User: The target is an unannotated protein, or one domain of it, from an unclassified Lentimonas: MCFSASADEHGHEHEDTPLAEEMSAMGKPFKMLSRTFKKTPDPAKNAEYVAWAETFLKHTKLSAQYTPALVEKLEPAEQKKMEAAYQVAIKESVKTAEQLVVALKAEDYATAKKLLADLNSQKKKGHGKFQEDED

The starting binder is a nanobody: QVQLVETGGGSVQAGDSLTLSCAASERIDDLISVGWYRQVPGKEREPVAALRISSGSTNYADSVEGRFTISRDNAKNTMYLRMSSLKPEDTAVYYCAAKADGWMLPGLRYWGQGTQVTVSS

Predicted starting complex, target first:
């Protein structure tokens, strides 16, 4: 059998990492915003949109304090390169998320939609570069 | 936070079939993977079946392949483990598990409370 189950091939459970907690906390508000902005957003619900973006921004900033678990499995020279690449990527997402909060507070939905597309591109790049092996 | 609730456990005879259900508090499409594990008292929890959401790819433990099927119903936010040709050695507590889709990295892994399956000779 070949599938990942909690990161220990002997079947032992590992505690989730603080970074995984932050990633879960980012994922949900991003999905809510993305689904909303595939349609015409309702300005009467703008407070919800701002709250989701502020939650996303909060946890994106917190994610910058951690190192992906994948990095610890690399050789020392590769560790430094991968950690630096992660920091560049997550800090770019912080900047984009800051702009998104500003755009939503201004009810500038054209800009918000473009920024959400940028965030989606950043998510996909990071997934391809930093994700641990999943079956 | 993803909450998972298993149902459908019980006592059956060898050769019988049983279907376990796992209701999720979030959309199954928002997960990276879902799966089933089982545990016999005094032993470590072992993987039984897994389903990768993006691809639909499934994997099974050798001991259950051909007899167990993992599936899902997105409308009901529920996944299933259909167990057929049950054997006494399938007796265990069965746990539903899911790994959340985070951001550029996976999120937390979540577990249900477990449901007992007992297979008598």
């Amino acid at each position: 059998m070949c599938f990942s189950a909690s990161a220990d091939e002997h079947g032992h459970e590992h505690e989730d990492t603080p970074l995984a907690e932050e990633m879960s906390a980012m994922g949900k508000p991003f999905k809510m915003l993305s689904r909303t902005f595939k349609k015409t957003p309702d300005p009467a619900k703008n407070a919800e949109y701002v709250a989701w973006a502020e939650t996303f921004l909060k946890h994106t900033k917190l994610s910058a304090q951690y190192t992906p678990a994948l990095v610890e499995k690399l050789e020392p020279a590769e560790q430094k390169k991968m950690e630096a690449a992660y920091q560049v990527a997550i800090k770019e997402s912080v900047k984009t998320a800051e702009q998104l909060v500003v755009a939503l507070k201004a009810e500038d939905y054209a800009t918000a939609k473009k920024l959400l597309a940028d965030l989606n591109s950043q998510k996909k790049k990071g997934h391809g570069k930093f994700q641990e092996d999943e079956d | 936070q993803v909450q998972l609730v298993e149902t459908g456990g019980g006592s059956v005879q060898a050769g019988d079939s049983l279907t376990l259900s796992c209701a999720a508090s979030e959309r199954i499409d928002d997960l990276i993977s879902v799966g089933w594990y089982r545990q016999v008292p005094g032993k470590e929890r072992e993987p039984v079946a897994a389903l990768r959401i993006s691809s639909g790819s499934t994997n099974y433990a050798d001991s259950v392949e051909g007899r167990f099927t993992i599936s899902r119903d997105n409308a009901k936010n529920t996944m299933y483990l259909r167990m057929s040709s049950l054997k006494p050695e399938d007796t265990a507590v069965y746990y539903c598990a899911a790994k959340a889709d985070g951001w550029m990295l996976p999120g937390l892994r979540y577990w249900g409370q477990g449901t007992q399956v007992t297979v008598s000779s």

Where do they meet?

Advisor: Every structure and outcome here is predicted, and none is measured. Numbering runs sequentially along each chain, without an antibody scheme.

The binder's CDR3 loop sets Trp103, Met104 and Leu105 against a largely hydrophobic helical surface that includes target Met23, Phe30, Tyr86 and Phe130. Nearby, binder Asp101 pairs with target Lys31 and Lys123, and Asp30 in CDR1 with target Arg35. Acidic loops lie toward both ends of the target chain.

User: Is Ser33Arg+Trp103Phe predicted to gain affinity?

Advisor: Yes, predicted affinity improves, and this becomes the working design. The smaller Phe103 gives up target Met23, keeps Met26, Phe30, Phe56, Leu119 and Lys123, and adds a backbone hydrogen bond to His127. In CDR1, Arg33 grazes target Glu134 and Asp135, whereas serine had no stable partner. A single ring may fit this pocket better, though neither change is tested alone.

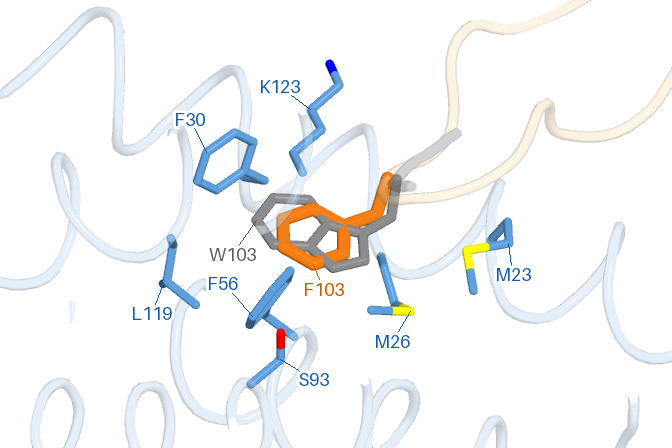
Trp103Phe, with the old side chain gray, the new one orange, and target residues including Met26, Phe30 and Phe56 blue. Throughout, dashed lines are the polar contacts of just the one model drawn; the text follows the consensus of the predictions, so the two can differ.

User: After Ser54Ile+Lys99Arg+Met104Phe, does predicted binding go down?

Advisor: No, it is predicted to rise, and all three changes carry forward. In a shifted pose, Phe104 retains methionine's packing against target Ala89, Ile90 and Gly126 and adds Met23, Tyr86, Gln122, Lys123 and Phe130. Arg99 only brushes target His14, and position 54 in CDR2 remains unengaged. Fuller packing by the ring is a plausible explanation, but it is not isolated.

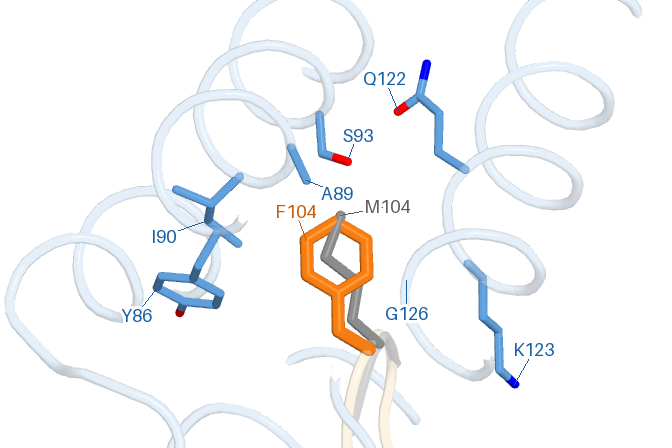
Met104Phe among target Tyr86, Ala89, Ile90 and Gly126.

User: Explain what Arg99Leu+Leu105Val does to modelled binding.

Advisor: It severely impairs modelled binding, so the working design stays. No reliable pose emerges to explain why. Valine may be too short for Leu105's place against target Leu19, Met23, Pro68, Phe130 and Gln131, while Leu99 removes a positive charge near an acidic loop.

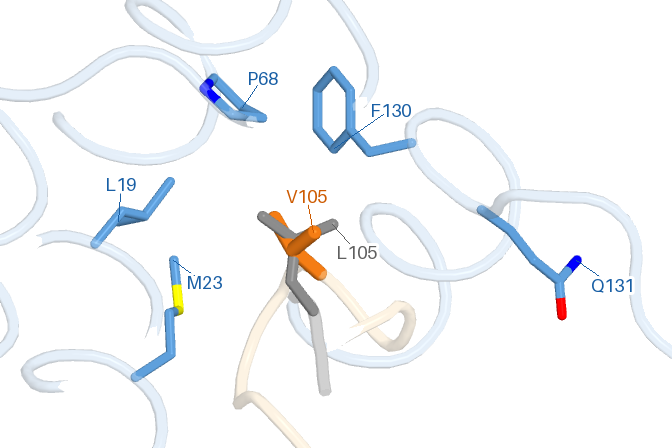
Leu105Val with target Leu19, Met23, Pro68 and Phe130.

User: Is Glu26Thr+Arg109Leu an upgrade over the working design?

Advisor: Yes, it is a predicted upgrade, and both changes are kept. Thr26 gives up a salt bridge to target Lys28. Where Arg109 skimmed target Glu13, Leu109 rests against it and makes a backbone hydrogen bond to Asp16. Binder Asp29 also engages target Lys31 and Arg35, and binder Arg33 pairs with target Glu13, so part of the benefit may be indirect.

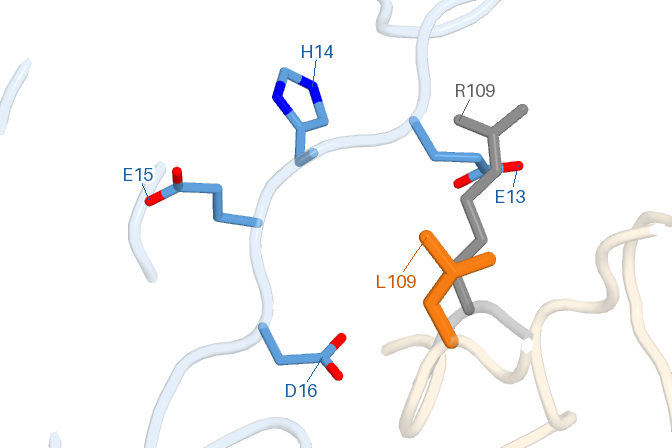
Arg109Leu beside target Glu13, His14 and Asp16.

User: How does Arg33Ser+Phe104Met+Leu109Glu compare with the working design in predicted affinity?

Advisor: It is predicted to fall far short and is dropped. The pose moves, Ser33 loses arginine's salt bridges to target Glu13 and Asp133, and Met104 keeps only target Ala89, Gly126 and Phe130. Glu109 lets go of target Glu13 and Asp16, perhaps through charge repulsion. Any of these losses could contribute.

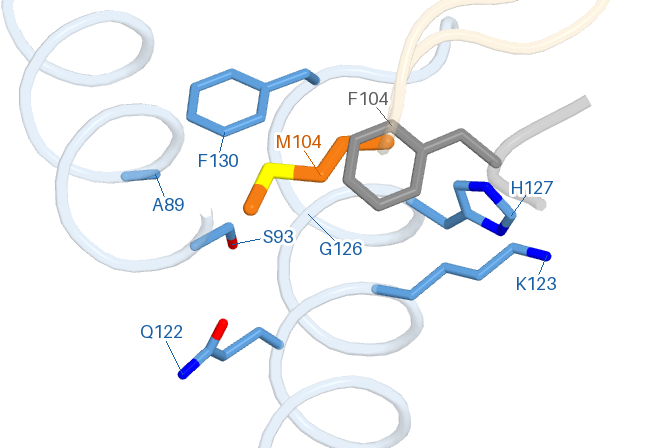
Phe104Met with target Ala89, Gly126 and Phe130.

User: Could Arg33Asn+Leu108Asp cost the binder some of its predicted grip?

Advisor: Yes, the modelled grip loosens greatly. Leu108 lies across target Asp16, Ala20, Glu21 and Ser24. Aspartate makes hydrogen bonds there but covers less and brings a negative charge close to target Asp16. Asn33 loses both salt bridges and meets target Phe3 in an altered pose. Both changes seem poorly matched to acidic surroundings.

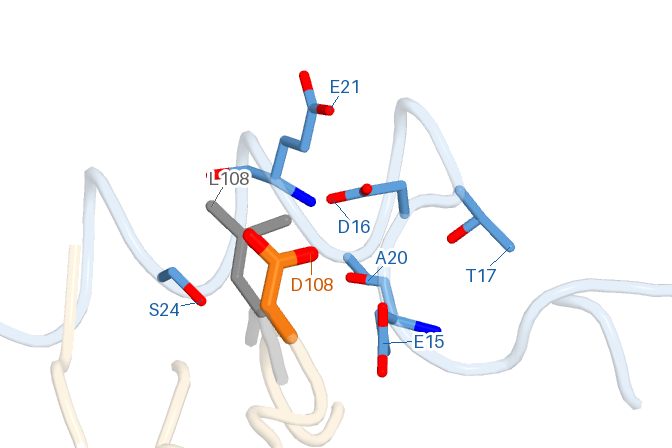
Leu108Asp near target Asp16, Ala20, Glu21 and Ser24.

User: Does Ile54Ser+Leu108Pro bring a computed gain in affinity?

Advisor: No, it reduces computed affinity. Ser54 loses the contact with target Asp135 that isoleucine makes in the current working design. Pro108 still touches target Ala20 and Glu21 but leaves Asp16 and Ser24. Proline has no amide hydrogen, which could explain the missing backbone bond to target Ser24.

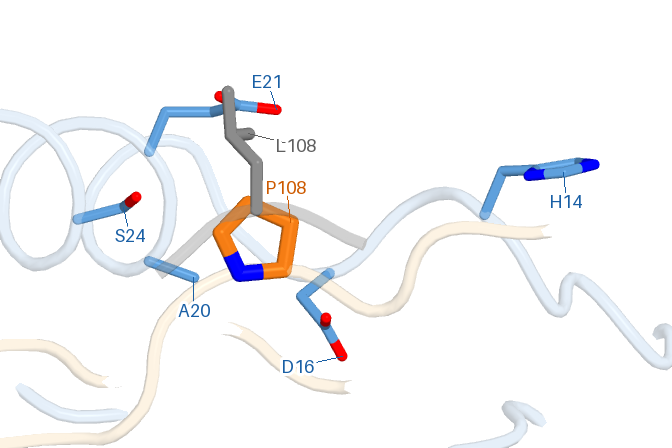
Leu108Pro with target Asp16, Ala20, Glu21 and Ser24.

User: With Leu105Ile+Leu108Pro, is binding expected to drop?

Advisor: Yes, predicted binding goes down. Pro108 again lacks the bond to target Ser24. Ile105 holds target Leu19, Met23 and Phe130 but misses Pro68 and Gln131, perhaps because it branches closer to the backbone. With proline also present, isoleucine's own cost is unknown.

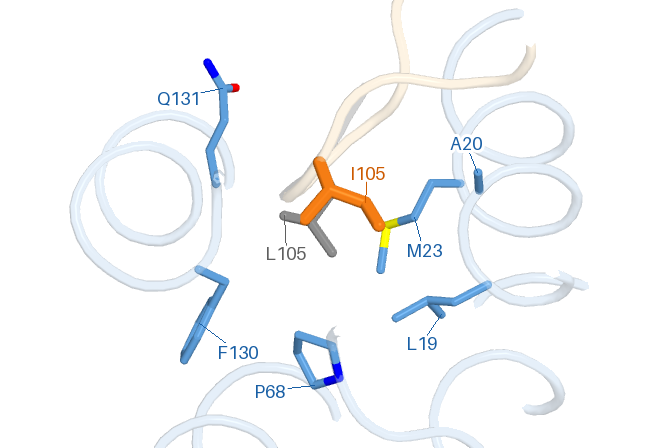
Leu105Ile among target Leu19, Met23, Pro68 and Phe130.

User: What does Asp29Arg+Asn59Lys do to predicted binding?

Advisor: It impairs predicted binding. Arg29 loses aspartate's salt bridge to target Arg35 and backbone bond to Lys31, plausibly because this patch is already positive. In CDR2, Lys59 reaches target Glu9 and His10, which asparagine did not, but that apparently fails to compensate.

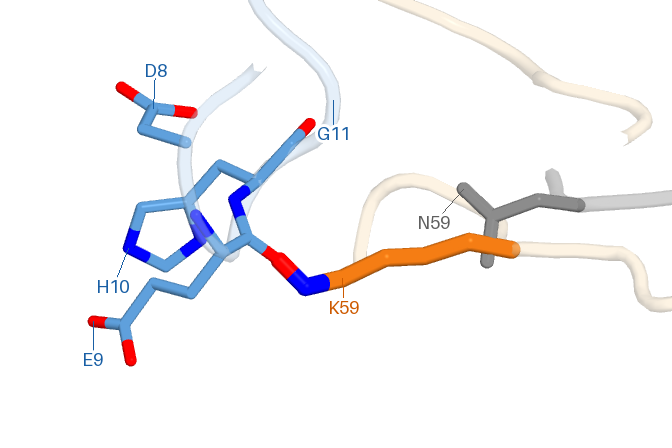
Asn59Lys beside target Glu9 and His10.

User: Does Arg99Gly+Tyr110Asp improve on the working design?

Advisor: No, it is a large predicted downgrade, and the variant cannot be placed with confidence. In the working design, Arg99 now forms salt bridges with target Glu13 and Asp16 and bonds to the backbone of His14. Glycine has no side chain to do this. Tyr110 only grazes target Ser24, but adding an acid there may also hurt.

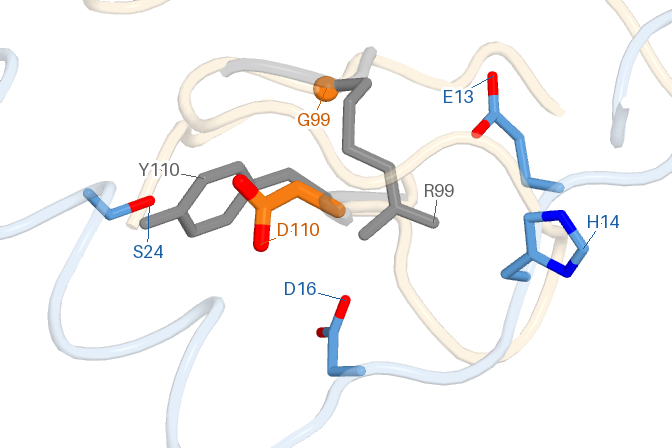
Arg99Gly+Tyr110Asp laid onto the earlier design's pose, with target Glu13, His14, Asp16 and Ser24.

User: How does the modelled affinity of Asp29Glu+Phe103Asp compare?

Advisor: It falls far short of the working design in the prediction, with no dependable pose. Asp103 would put a charge into the greasy pocket lined by target Met26, Phe30, Phe56 and Leu119, which is probably costly. Glu29 keeps its charge, although its extra length might disturb the pairing with target Arg35.

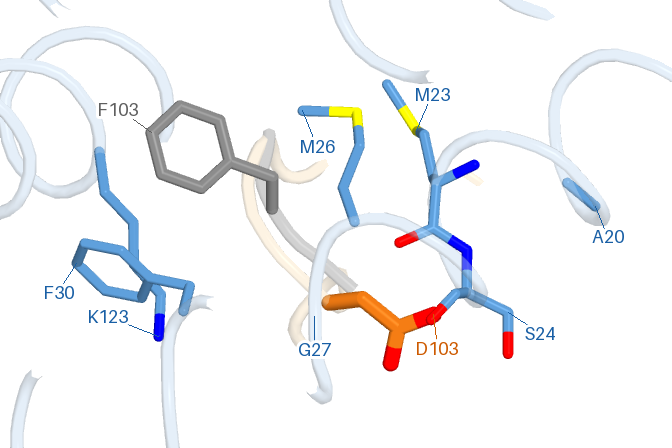
Phe103Asp with target Met23, Met26, Phe30 and Lys123.

User: Could Ile32Lys+Phe103Val loosen the predicted grip?

Advisor: Yes, the predicted grip loosens sharply. The pose is too uncertain to read new contacts. Valine probably leaves much of Phe103's pocket empty. Lys32 replaces a CDR1 isoleucine resting on target Asp135, and any attraction between those charges does not rescue the variant.

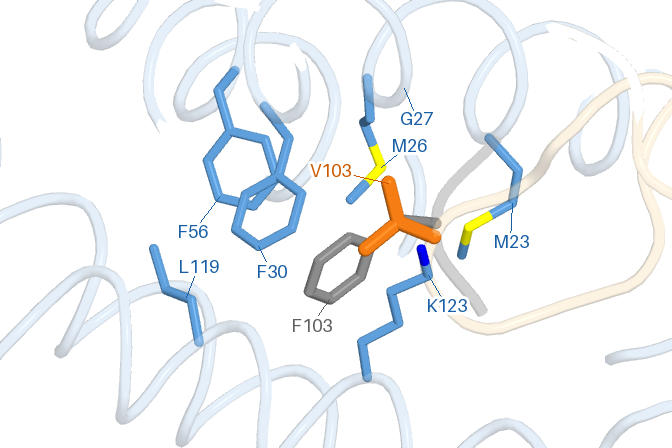
Phe103Val among target Met26, Phe30, Phe56 and Leu119.

User: Is Gly102Val+Leu108Arg expected to raise affinity?

Advisor: No, expected affinity drops steeply. Val102 presses against target Met23, Ser24 and Gly27, where glycine made little contact, and Arg108 gains a salt bridge to target Asp16 while leaving Ala20. However, the pose shifts, and binder Arg27 and Asp29 lose contacts with target Arg35. The added bulk may push the binder out of position.

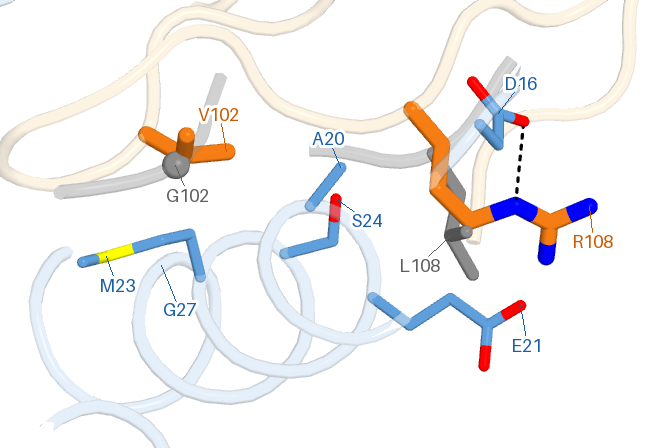
Gly102Val+Leu108Arg with target Asp16, Ala20, Met23 and Gly27.

User: After Arg27Asp+Phe103Leu, does computed binding decline?

Advisor: Yes, computed binding declines a great deal. Leu103 keeps target Met26, Phe56 and Lys123 but loses Phe30, Leu119 and the bond to His127, suggesting that hydrophobicity alone is insufficient. Asp27 removes a like-charge pairing with target Arg35 yet hardly reaches it, and binder Asp29 loses its links to that patch.

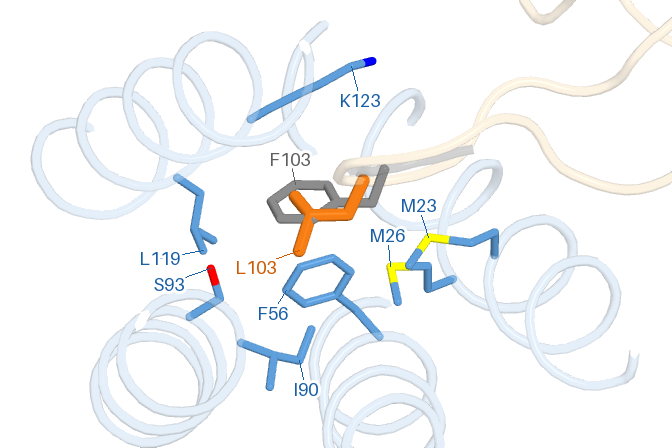
Phe103Leu with target Met26, Phe56, Leu119 and Lys123.

User: Explain the predicted effect of Asp30Gly+Arg33Met+Arg99Ile on binding.

Advisor: It badly impairs predicted binding and leaves no trustworthy pose. All three original side chains form salt bridges: Asp30 with target Arg35, Arg33 with target Glu13 and Asp133, and Arg99 with target Glu13 and Asp16. Losing these is a likely cause, though their shares cannot be separated.

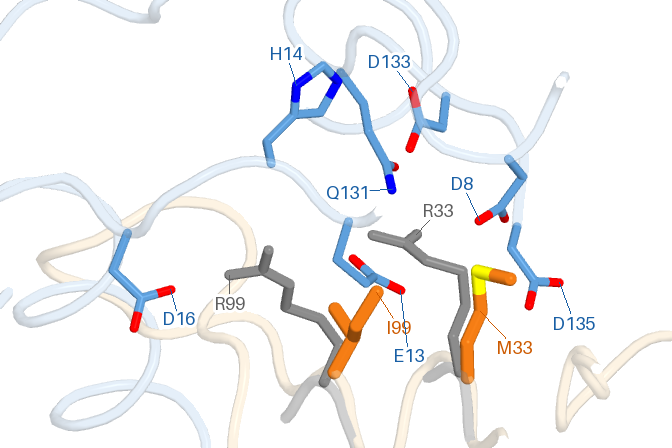
Arg33Met+Arg99Ile laid onto the earlier design's pose, with target Glu13, Asp16 and Asp133.

User: Is Arg52Asp+Leu105Phe+Pro106Asn an upgrade?

Advisor: No, it is a predicted downgrade. Phe105 keeps leucine's partners and adds target Tyr86, while Asn106 stays on target Gln131 and gains hydrogen bonds to it and His127. But Asp52 loses arginine's contact with target Asp135, the pose moves, and binder Arg33, Tyr37 and Pro47 lose links to target Glu13 or Gly11. Those losses may outweigh the local gains.

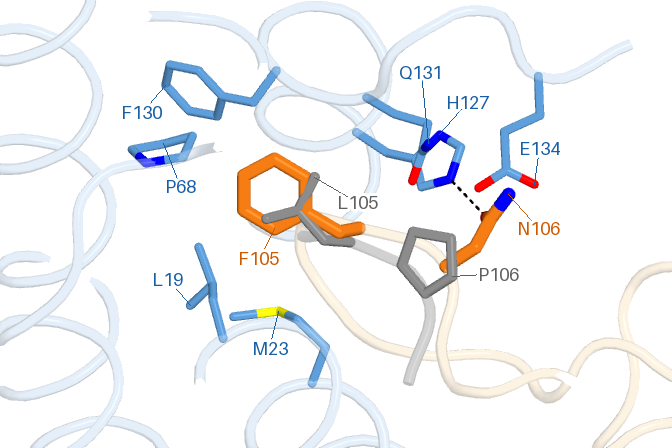
Leu105Phe+Pro106Asn with target Met23, His127, Phe130 and Gln131.

User: Where does Asp29Ala+Leu108Phe stand against the working design in computed affinity?

Advisor: Its computed affinity falls far short. Ala29 preserves the backbone bond to target Lys31 but cannot pair with Arg35. Phe108 keeps its backbone bond to target Ser24 yet no longer nestles against that residue or Ala20. The rigid ring may suit this surface less well than leucine.

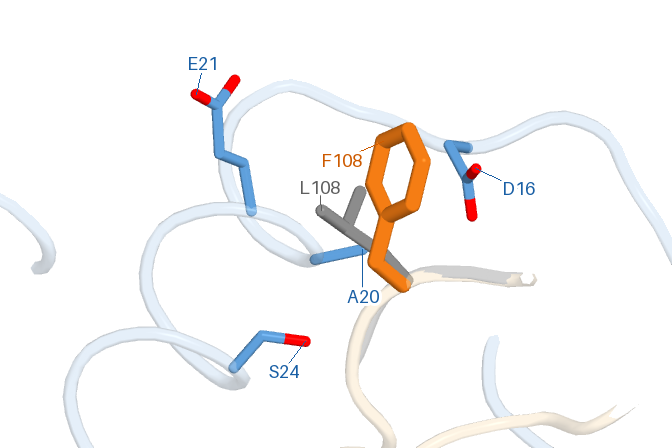
Leu108Phe beside target Asp16, Ala20, Glu21 and Ser24.

User: Might Ile54Lys+Pro106Arg+Leu108Pro cost some modelled grip?

Advisor: Yes, the modelled grip is much looser. Arg106 keeps target Gln131 and reaches on to Glu132, Asp133 and Glu134, but Lys54 loses target Asp135, and Pro108 loses target Asp16 and Ser24. The pose shifts, and binder Asp29 parts from target Arg35. The new contacts apparently cannot offset these disruptions.

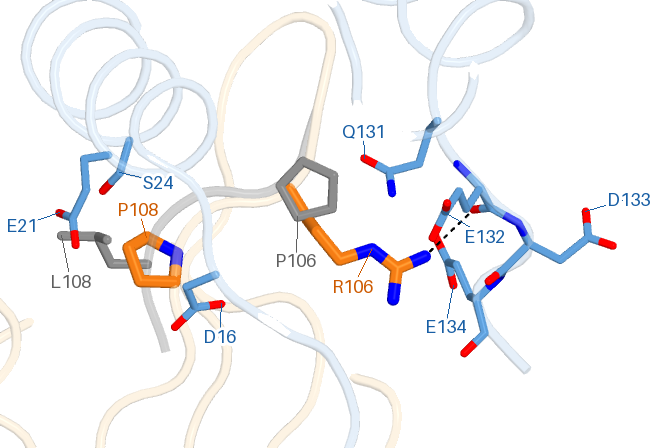
Pro106Arg+Leu108Pro with target Glu21, Ser24, Gln131 and Glu134.

User: Which design comes out best overall?

Advisor: The working design, carrying Glu26Thr+Ser33Arg+Ser54Ile+Lys99Arg+Trp103Phe+Met104Phe+Arg109Leu, is predicted to bind far better than the start, with a confidently modelled interface. Its sequence is: QVQLVETGGGSVQAGDSLTLSCAASTRIDDLIRVGWYRQVPGKEREPVAALRIISGSTNYADSVEGRFTISRDNAKNTMYLRMSSLKPEDTAVYYCAARADGFFLPGLLYWGQGTQVTVSS

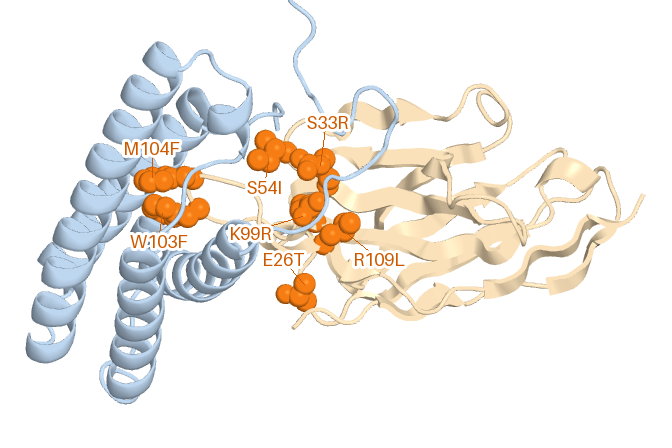
The whole final complex, with the target pale blue, the binder pale orange, and side chains that differ from the start as orange spheres.

User: What does this target want from a binder?

Advisor: The predictions favor a hydrophobic CDR3 against the target helices, with phenylalanine at 103 and 104 and leucine at 105 and 108. Small Gly102 and rigid Pro106 sit among them, and Leu109 rests on target Glu13.

Around that core, they favor complementary charges. Binder Arg33 and Arg99 meet the acidic loops at target Glu13, Asp16 and Asp133, while binder Asp29, Asp30 and Asp101 meet the basic patch of target Lys31, Arg35 and Lys123.

On the binder, they disfavor smaller or charged residues at 103, proline, charge or a ring at 108, and removal of the salt-bridging side chains. Extra local contacts also fail to help when established ones are lost elsewhere. Every variant combines changes, so these preferences at single positions remain inferences.